# Mutating a minibinder against an SCP2 domain-containing protein

The target was an SCP2 domain-containing protein from Actinomycetes.

Target sequence: MEYLSEEFFAEFSRRGRKLAEQPGLSLVVQYLITEVPDGRADVHYYFDVRDGRIEHAVLGDAPQPDISIATTFADNLRILVGELAASEAFMSGRLRPSGNMAKLTAMMPLVQSTGYQQLVATMRGLCAIPA

Starting binder sequence: GLSFAEFVEQARRRVRRQLPEYGPDSLDFLRHQVISSFREFAKENDDVSFEEAEREAERIMREVEREARRRQ

Predicted complex (target, then binder):
């Protein structure tokens, strides 16, 4: 499947609903992806996280996101394929968060969990990864 | 790769650059990222222990928090 396509997010959602429950970890995280190759429009998508599960991963804009994260297509892809750690990206300004930072901090154990890392690795294996 | 000394110095510069963007309300988030980054470095590099890496991460964060207090 193509990276960041409708099919990609449908599959991401299907798998995200199977993550381990983390009661009370609920937030909406908006992603703003710029510098998309071939002069293509920016990609916007969001995760609707409910009790530690990614209930929806959706192309488009959330009405009231708790957090917005801006990054480039290249850096977002590097994170998917394991070439750039998210912590390093935050420290170097490659992931630029804004909004409710306490909720973002609370989400980090989910992002670092074995279950989430396995989900990401599976999605990487299902994608045709651009060079 | 970077040596641990090079990694520490790079991390210090990055954290100082990011402080204005994050502001004082985001220091806990930044602390989590610095500690995570140092743990990952130690996991992949045998010449530094987890304990040593965490000590250096905490030292950087103490420096940054002290600088943030001076600026208010």

All structures and binding outcomes described here were predicted by computer, and none was measured.

## Round 1

Mutating the binder's Arg14 to Leu, Gln18 to Leu and Ser26 to Val gave a design that scored below the start, which remained the incumbent. On helix 1, Leu14 traded a salt bridge with target Glu88 for nonpolar contact with Met91, while position 18 shifted from target Met91 and Ser92 to Phe90. On helix 2, Val26 met target Met101 as serine had. The added hydrophobic surface may not have repaid the loss of polar interactions.

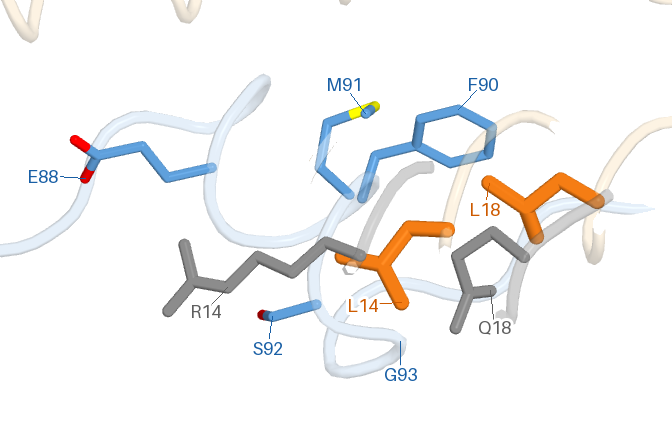
Binder Arg14 to Leu and Gln18 to Leu, with old side chains gray, new ones orange, and target residues, including Glu88, Phe90 and Met91, blue. Each close-up shows one of several predicted models, with close polar atoms joined by dashes; only those that persist from model to model count as bonds in the text.

## Round 2

Ala11 to Gly and Glu21 to Pro, both in binder helix 1, left predicted affinity about the same and were not kept. Position 11 only grazed target Met91 in either form, and position 21 had no steady partner. Elsewhere, binder Val15 gained contact with target Met91 while binder Tyr22 lost its hold on target Phe90, Pro97 and Met101, so gains and losses may have cancelled.

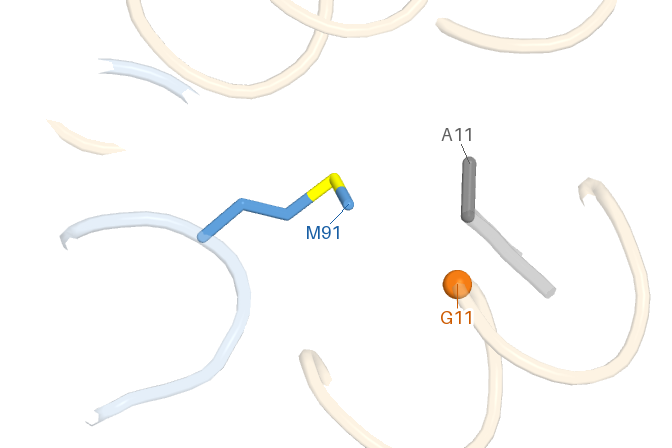
Binder Ala11 to Gly beside target Met91.

## Round 3

With Ala5 to Pro, the binder scored level with the incumbent, which stayed. Neither residue engaged the target. Proline usually disturbs a helix, but it may have been tolerated this near the beginning of helix 1.

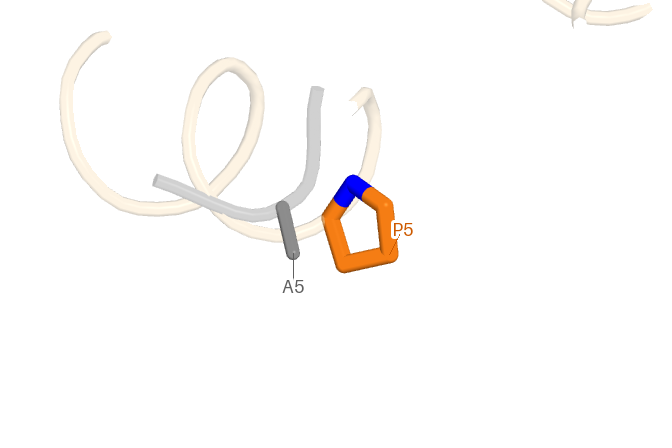
Binder Ala5 to Pro, with no target residue close enough to draw.

## Round 4

The binder mutations Gln18 to Asn and Gln33 to Trp came out far behind in the prediction and were dropped. Gln18 had rested against target Met91 and Ser92, and Gln33, on helix 2, against target Ser87 and Phe90. The mutant could not be placed reliably on the target, leaving no new contacts to interpret. Tryptophan may have been too bulky, or asparagine too short.

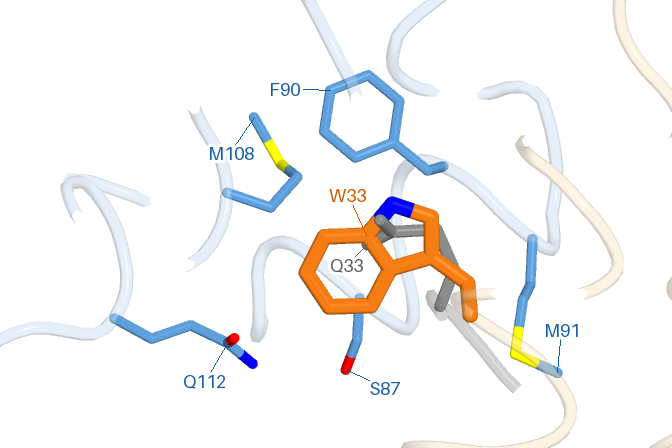
Binder Gln33 to Trp with target Ser87, Phe90, Met91, Met108 and Gln112.

## Round 5

Ser37 to Lys, in binder helix 2, was disfavored by the calculation and discarded. Serine had only brushed target Ser87 and Met91, whereas lysine lay against target Glu88 and formed a salt bridge with it. The new contacts did not explain the setback, although exposed salt bridges often return little for the cost of ordering and partly desolvating a long side chain.

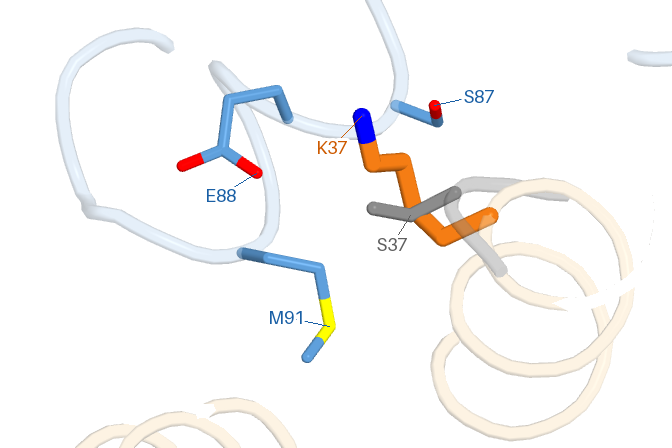
Binder Ser37 to Lys near target Ser87, Glu88 and Met91.

## Round 6

Changing binder Glu21 to Asp and Phe29 to Trp lowered predicted affinity, so the incumbent stood. Position 21 stayed off the target. On helix 2, Trp29 occupied the same largely hydrophobic patch as phenylalanine, formed by target Phe90, Met101, Leu104, Thr105 and Met108. However, binder Arg14 lost its salt bridge, and binder Tyr22 its hydrogen bond to the backbone of target Phe90. The larger ring may have shifted how the binder sat.

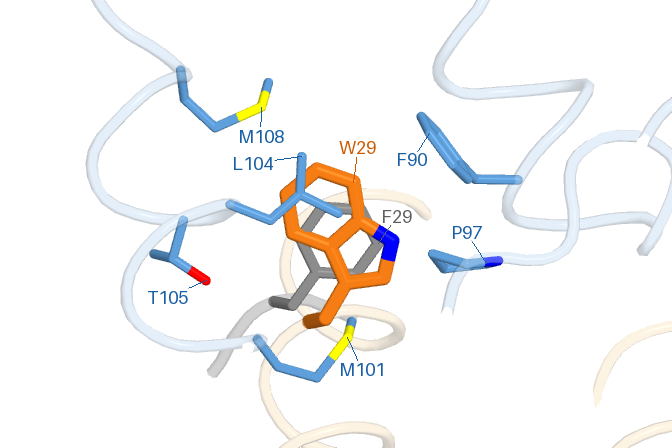
Binder Phe29 to Trp among target Phe90, Met101, Leu104, Thr105 and Met108.

## Round 7

Gln33 to Met and Ser37 to Tyr, a turn apart on binder helix 2, scored above the incumbent and were carried forward. Met33 kept glutamine's contacts with target Ser87 and Phe90 but offered a less polar surface. Tyr37 lay across target Ser87, Glu88 and Met91, a stretch that serine had hardly reached.

Binder Arg14 also gave up its salt bridge and settled against target Met91, so that charge pair appeared dispensable. Better coverage around the target's Phe90 and Met91 was a plausible source of the gain, though neither mutation was tested alone.

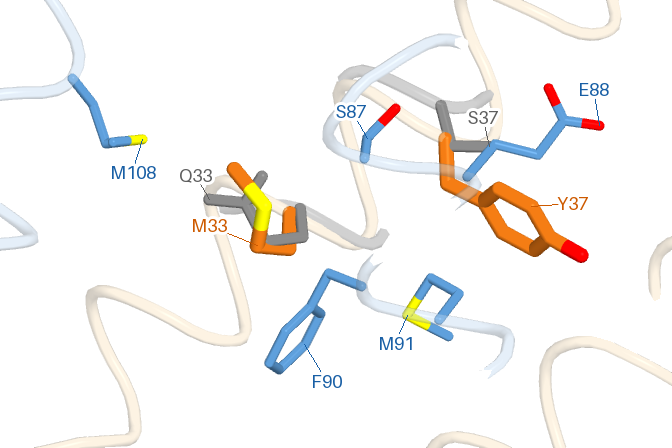
Binder Gln33 to Met and Ser37 to Tyr with target Ser87, Glu88, Phe90 and Met91.

## Round 8

Arg66 to Ala made no appreciable difference to the prediction and was not adopted. This position on binder helix 3 had no lasting contact with the target before or after, so the interface apparently had no use for its charge.

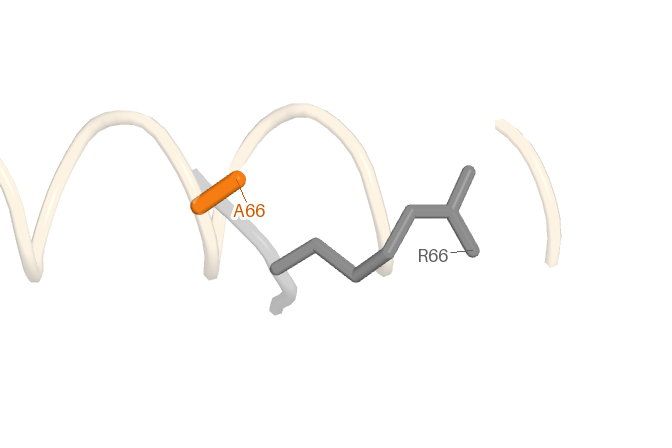
Binder Arg66 to Ala, with no target residue within drawing range.

## Round 9

A binder carrying Ser26 to Ile and His32 to Ile came out ahead in the prediction and became the incumbent. Both helix 2 positions kept their partners: target Met101 for residue 26 and target Met108 for residue 32. Isoleucine probably suited these nonpolar methionines better than the polar originals had, although the pair could not be credited separately. Binder Asp25 also reached target Met101, and binder Ser36 gained a hydrogen bond to target Ser87.

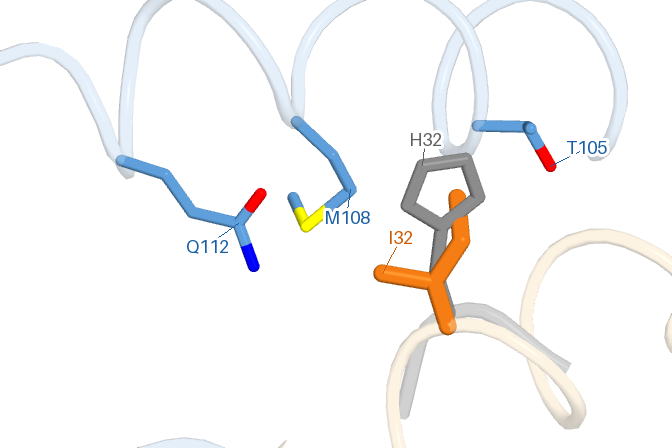
Binder His32 to Ile beside target Thr105, Met108 and Gln112.

## Round 10

Glu9 to Arg, on binder helix 1, was favored by the calculation and joined the incumbent. Neither side chain made steady contact with the target. Binder Tyr22 regained contact with target Phe90, and binder Leu30 moved from target Phe90 to Met91. The charge reversal may have acted indirectly, but the contacts gave no clear reason for the gain.

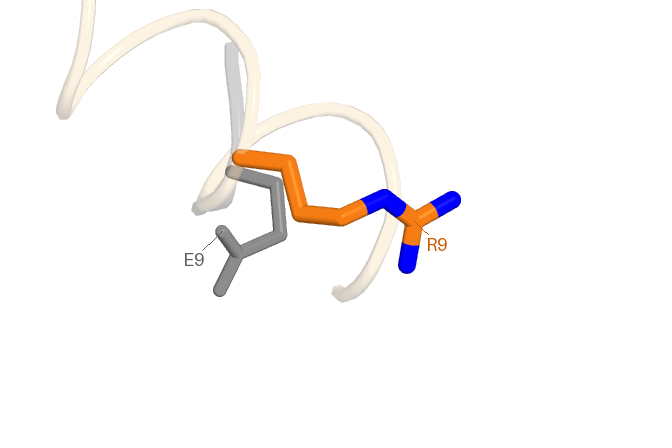
Binder Glu9 to Arg, with no target residue near enough to show.

## Round 11

Phe29 to Leu together with Leu30 to Glu scored far below the incumbent and was rejected. Binder Leu29 still reached target Phe90, Leu104 and Met108 and kept its backbone hydrogen bond to Thr105, but no longer nestled against that threonine. Binder Glu30 met target Phe90, whereas leucine had touched Met91. Removing an aromatic ring and placing a carboxylate against a nonpolar surface could each have been costly.

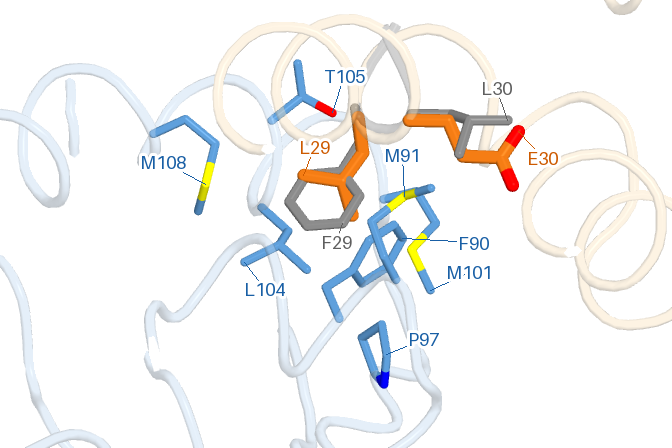
Binder Phe29 to Leu and Leu30 to Glu with target Phe90, Met91, Leu104, Thr105 and Met108.

## Round 12

The binder mutations Val15 to Ala, Ser36 to Asp and Glu40 to Ser raised predicted affinity, and all were retained. On helix 2, Asp36 preserved the hydrogen bond to target Ser87 and also fitted more closely against it. The smaller Ala15 and Ser40 largely withdrew from target Met91 and Ala85, respectively. A carboxylate is a good acceptor for a serine's hydrogen bond, which made Asp36 a plausible contributor, but trimming the other side chains may also have helped.

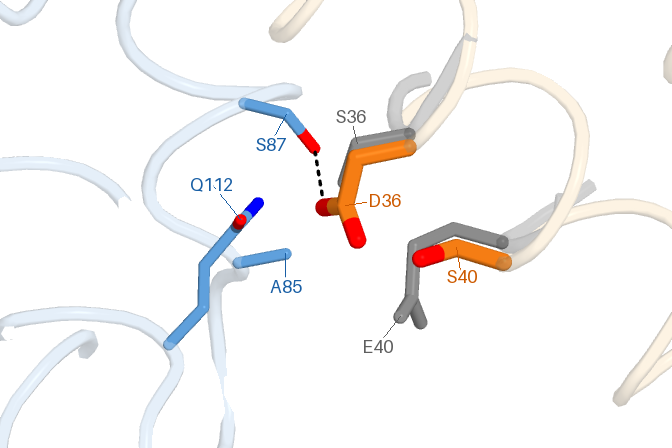
Binder Ser36 to Asp and Glu40 to Ser near target Ala85, Ser87 and Gln112.

## Round 13

Ile26 to Gln with Asp36 to Thr came out behind in the prediction, leaving the incumbent in place. Binder Ile26 had by now bridged target Phe90 and Met101, but glutamine touched only Met101. Binder Thr36 stayed against target Ser87 while its hydrogen bond went to Gln112 instead. The result was consistent with a preference for a nonpolar residue at 26, for aspartate at 36, or for both.

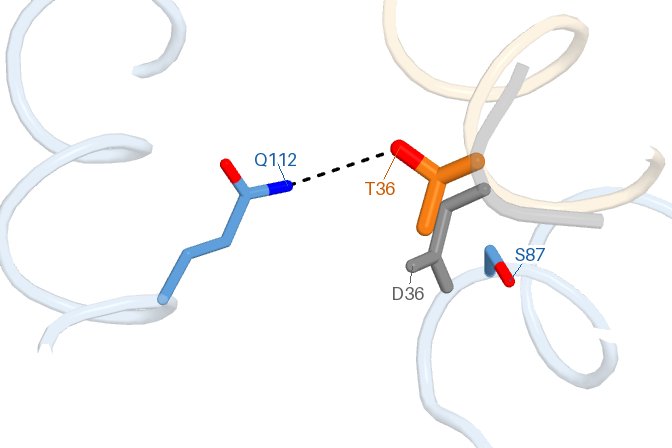
Binder Asp36 to Thr with target Ser87 and Gln112.

## Round 14

Phe29 to Ile and Asp36 to Pro were heavily disfavored by the calculation and set aside. Binder Ile29 held on to target Phe90 but lost Leu104, Thr105 and Met108. Binder Pro36 lost the hydrogen bond to target Ser87 and scarcely reached it. A short, branched side chain probably could not span the patch, and a proline inside helix 2 may have distorted the main binding face.

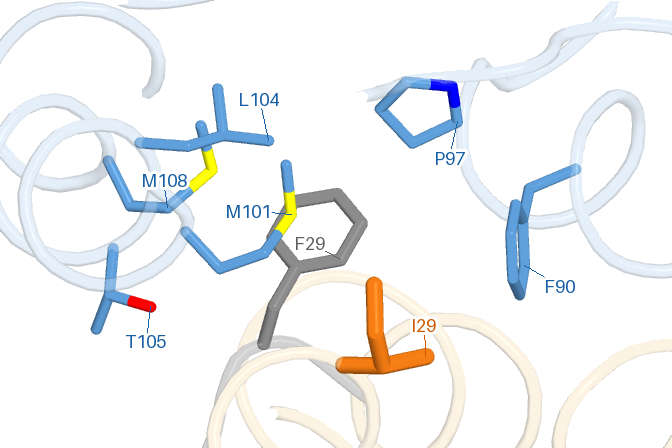
Binder Phe29 to Ile with target Phe90, Leu104, Thr105 and Met108.

## Round 15

After Ile26 to Leu and Phe29 to Val, predicted affinity was much lower, and the incumbent was kept. Binder Leu26 retained target Phe90 but let go of Met101. Binder Val29 touched target Leu104 and Thr105, losing Phe90, Met108 and the backbone hydrogen bond to Thr105. Both substitutes were hydrophobic, which suggested that size and shape mattered here as well as nonpolar character.

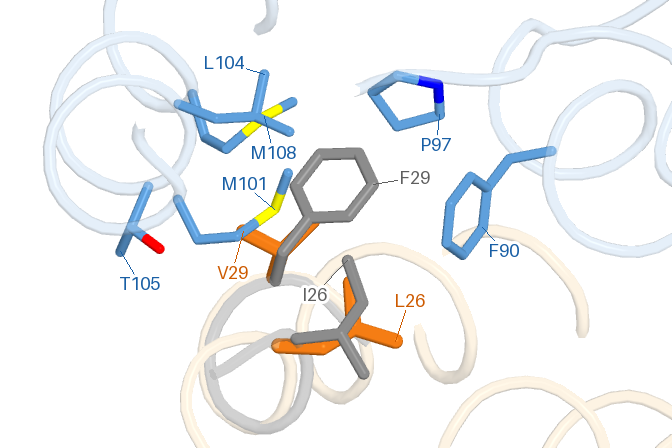
Binder Ile26 to Leu and Phe29 to Val among target Phe90, Met101, Leu104, Thr105 and Met108.

## Round 16

Pro20 to Ala, in binder helix 1, came out about even with the incumbent and was not taken up. Neither residue had a steady target partner. Binder Gln18 gained a hydrogen bond to the backbone of target Phe90, and binder Asp28 a contact with target Thr105, without evident benefit.

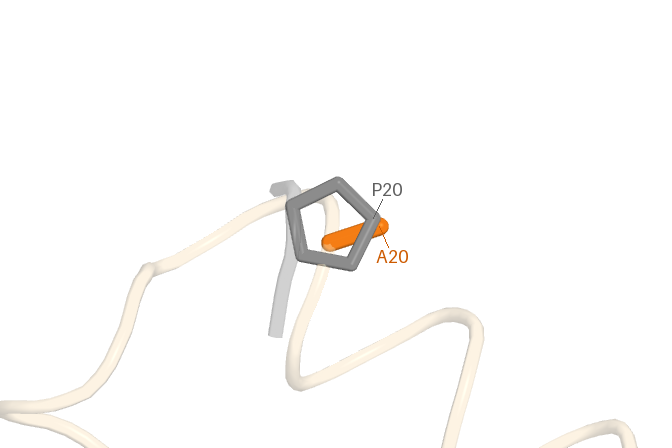
Binder Pro20 to Ala, with no target residue close enough to appear.

## Round 17

The combination of Arg17 to Trp, Gln18 to Ser and Phe29 to Val scored below the incumbent and was abandoned. Binder position 17 stayed clear of the target, and the shorter Ser18 only skimmed target Phe90, on which glutamine had rested. Binder Val29 again reached just target Leu104 and Thr105. Poorer coverage of the target's Phe90 and Met108 was a likely cause.

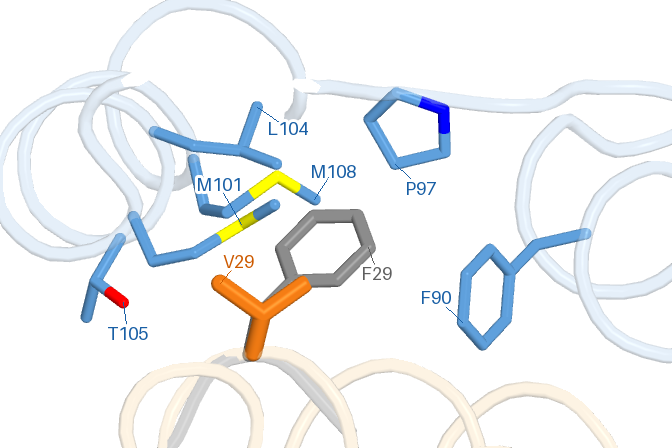
Binder Phe29 to Val with target Phe90, Leu104, Thr105 and Met108.

## Round 18

Arg17 to Tyr was neither favored nor disfavored by the calculation, so the binder kept its arginine. Neither side chain settled against the target from this helix 1 position. An aromatic ring seemed to add nothing where it had no surface to cover.

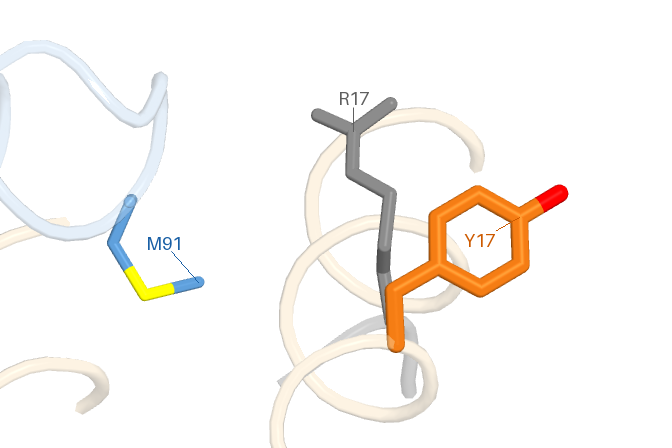
Binder Arg17 to Tyr with target Met91.

## Round 19

Asp28 to Glu, on binder helix 2, left predicted affinity essentially unchanged, and the incumbent remained. Both acids made only glancing contact with target Thr105, so the extra length brought no new interaction.

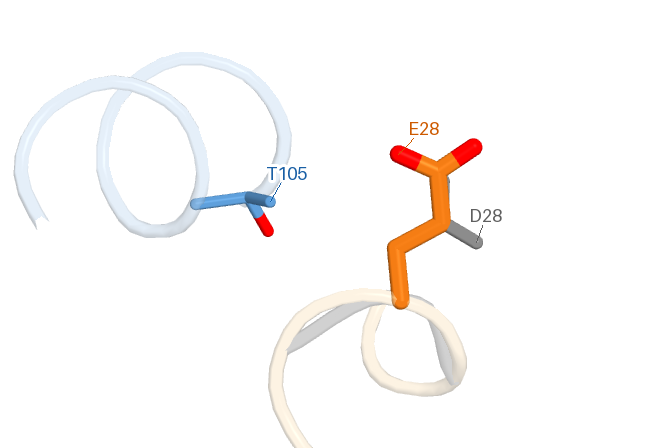
Binder Asp28 to Glu beside target Thr105.

## The final design

The best design was the incumbent from round 12. It carried Glu9 to Arg, Val15 to Ala, Ser26 to Ile, His32 to Ile, Gln33 to Met, Ser36 to Asp, Ser37 to Tyr and Glu40 to Ser. It scored far above the start, and its interface was predicted with confidence.

Final binder sequence: GLSFAEFVRQARRRARRQLPEYGPDILDFLRIMVIDYFRSFAKENDDVSFEEAEREAERIMREVEREARRRQ

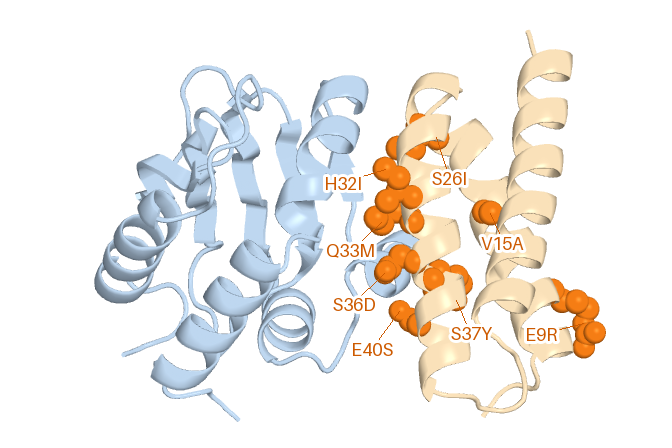
The whole final complex, with the target pale blue, the binder pale orange and side chains that differ from the start as orange spheres.

## What the predictions favored

The predictions favored a largely hydrophobic face on binder helix 2, centered on Phe29, whose ring spanned target Phe90, Leu104, Thr105 and Met108. Around it, nonpolar side chains matched the target's methionines: binder Ile26 met target Met101, binder Ile32 and Met33 met target Met108, and binder Val34 met target Met91. Further along, the favored binder had an acceptor, Asp36, for target Ser87 and a broad aromatic, Tyr37, over target Ser87, Glu88 and Met91.

Helix 1 completed the interface with long or aromatic side chains: Arg14 against target Met91 and Ser92, Gln18 against target Phe90, and Tyr22 against target Phe90, Pro97 and Met101. Binder Arg9 was favored without direct contact, while other lone mutations away from the interface changed little.

The predictions argued most consistently against replacing binder Phe29, since every design with tryptophan, leucine, isoleucine or valine there fell behind, though each carried other mutations too. Lysine at binder position 37 was disfavored on its own. Replacing binder Gln18, putting a polar residue at 26 or an acid at 30, and introducing tryptophan at 33 or proline at 36 also looked best avoided, on the weaker evidence of combined mutations.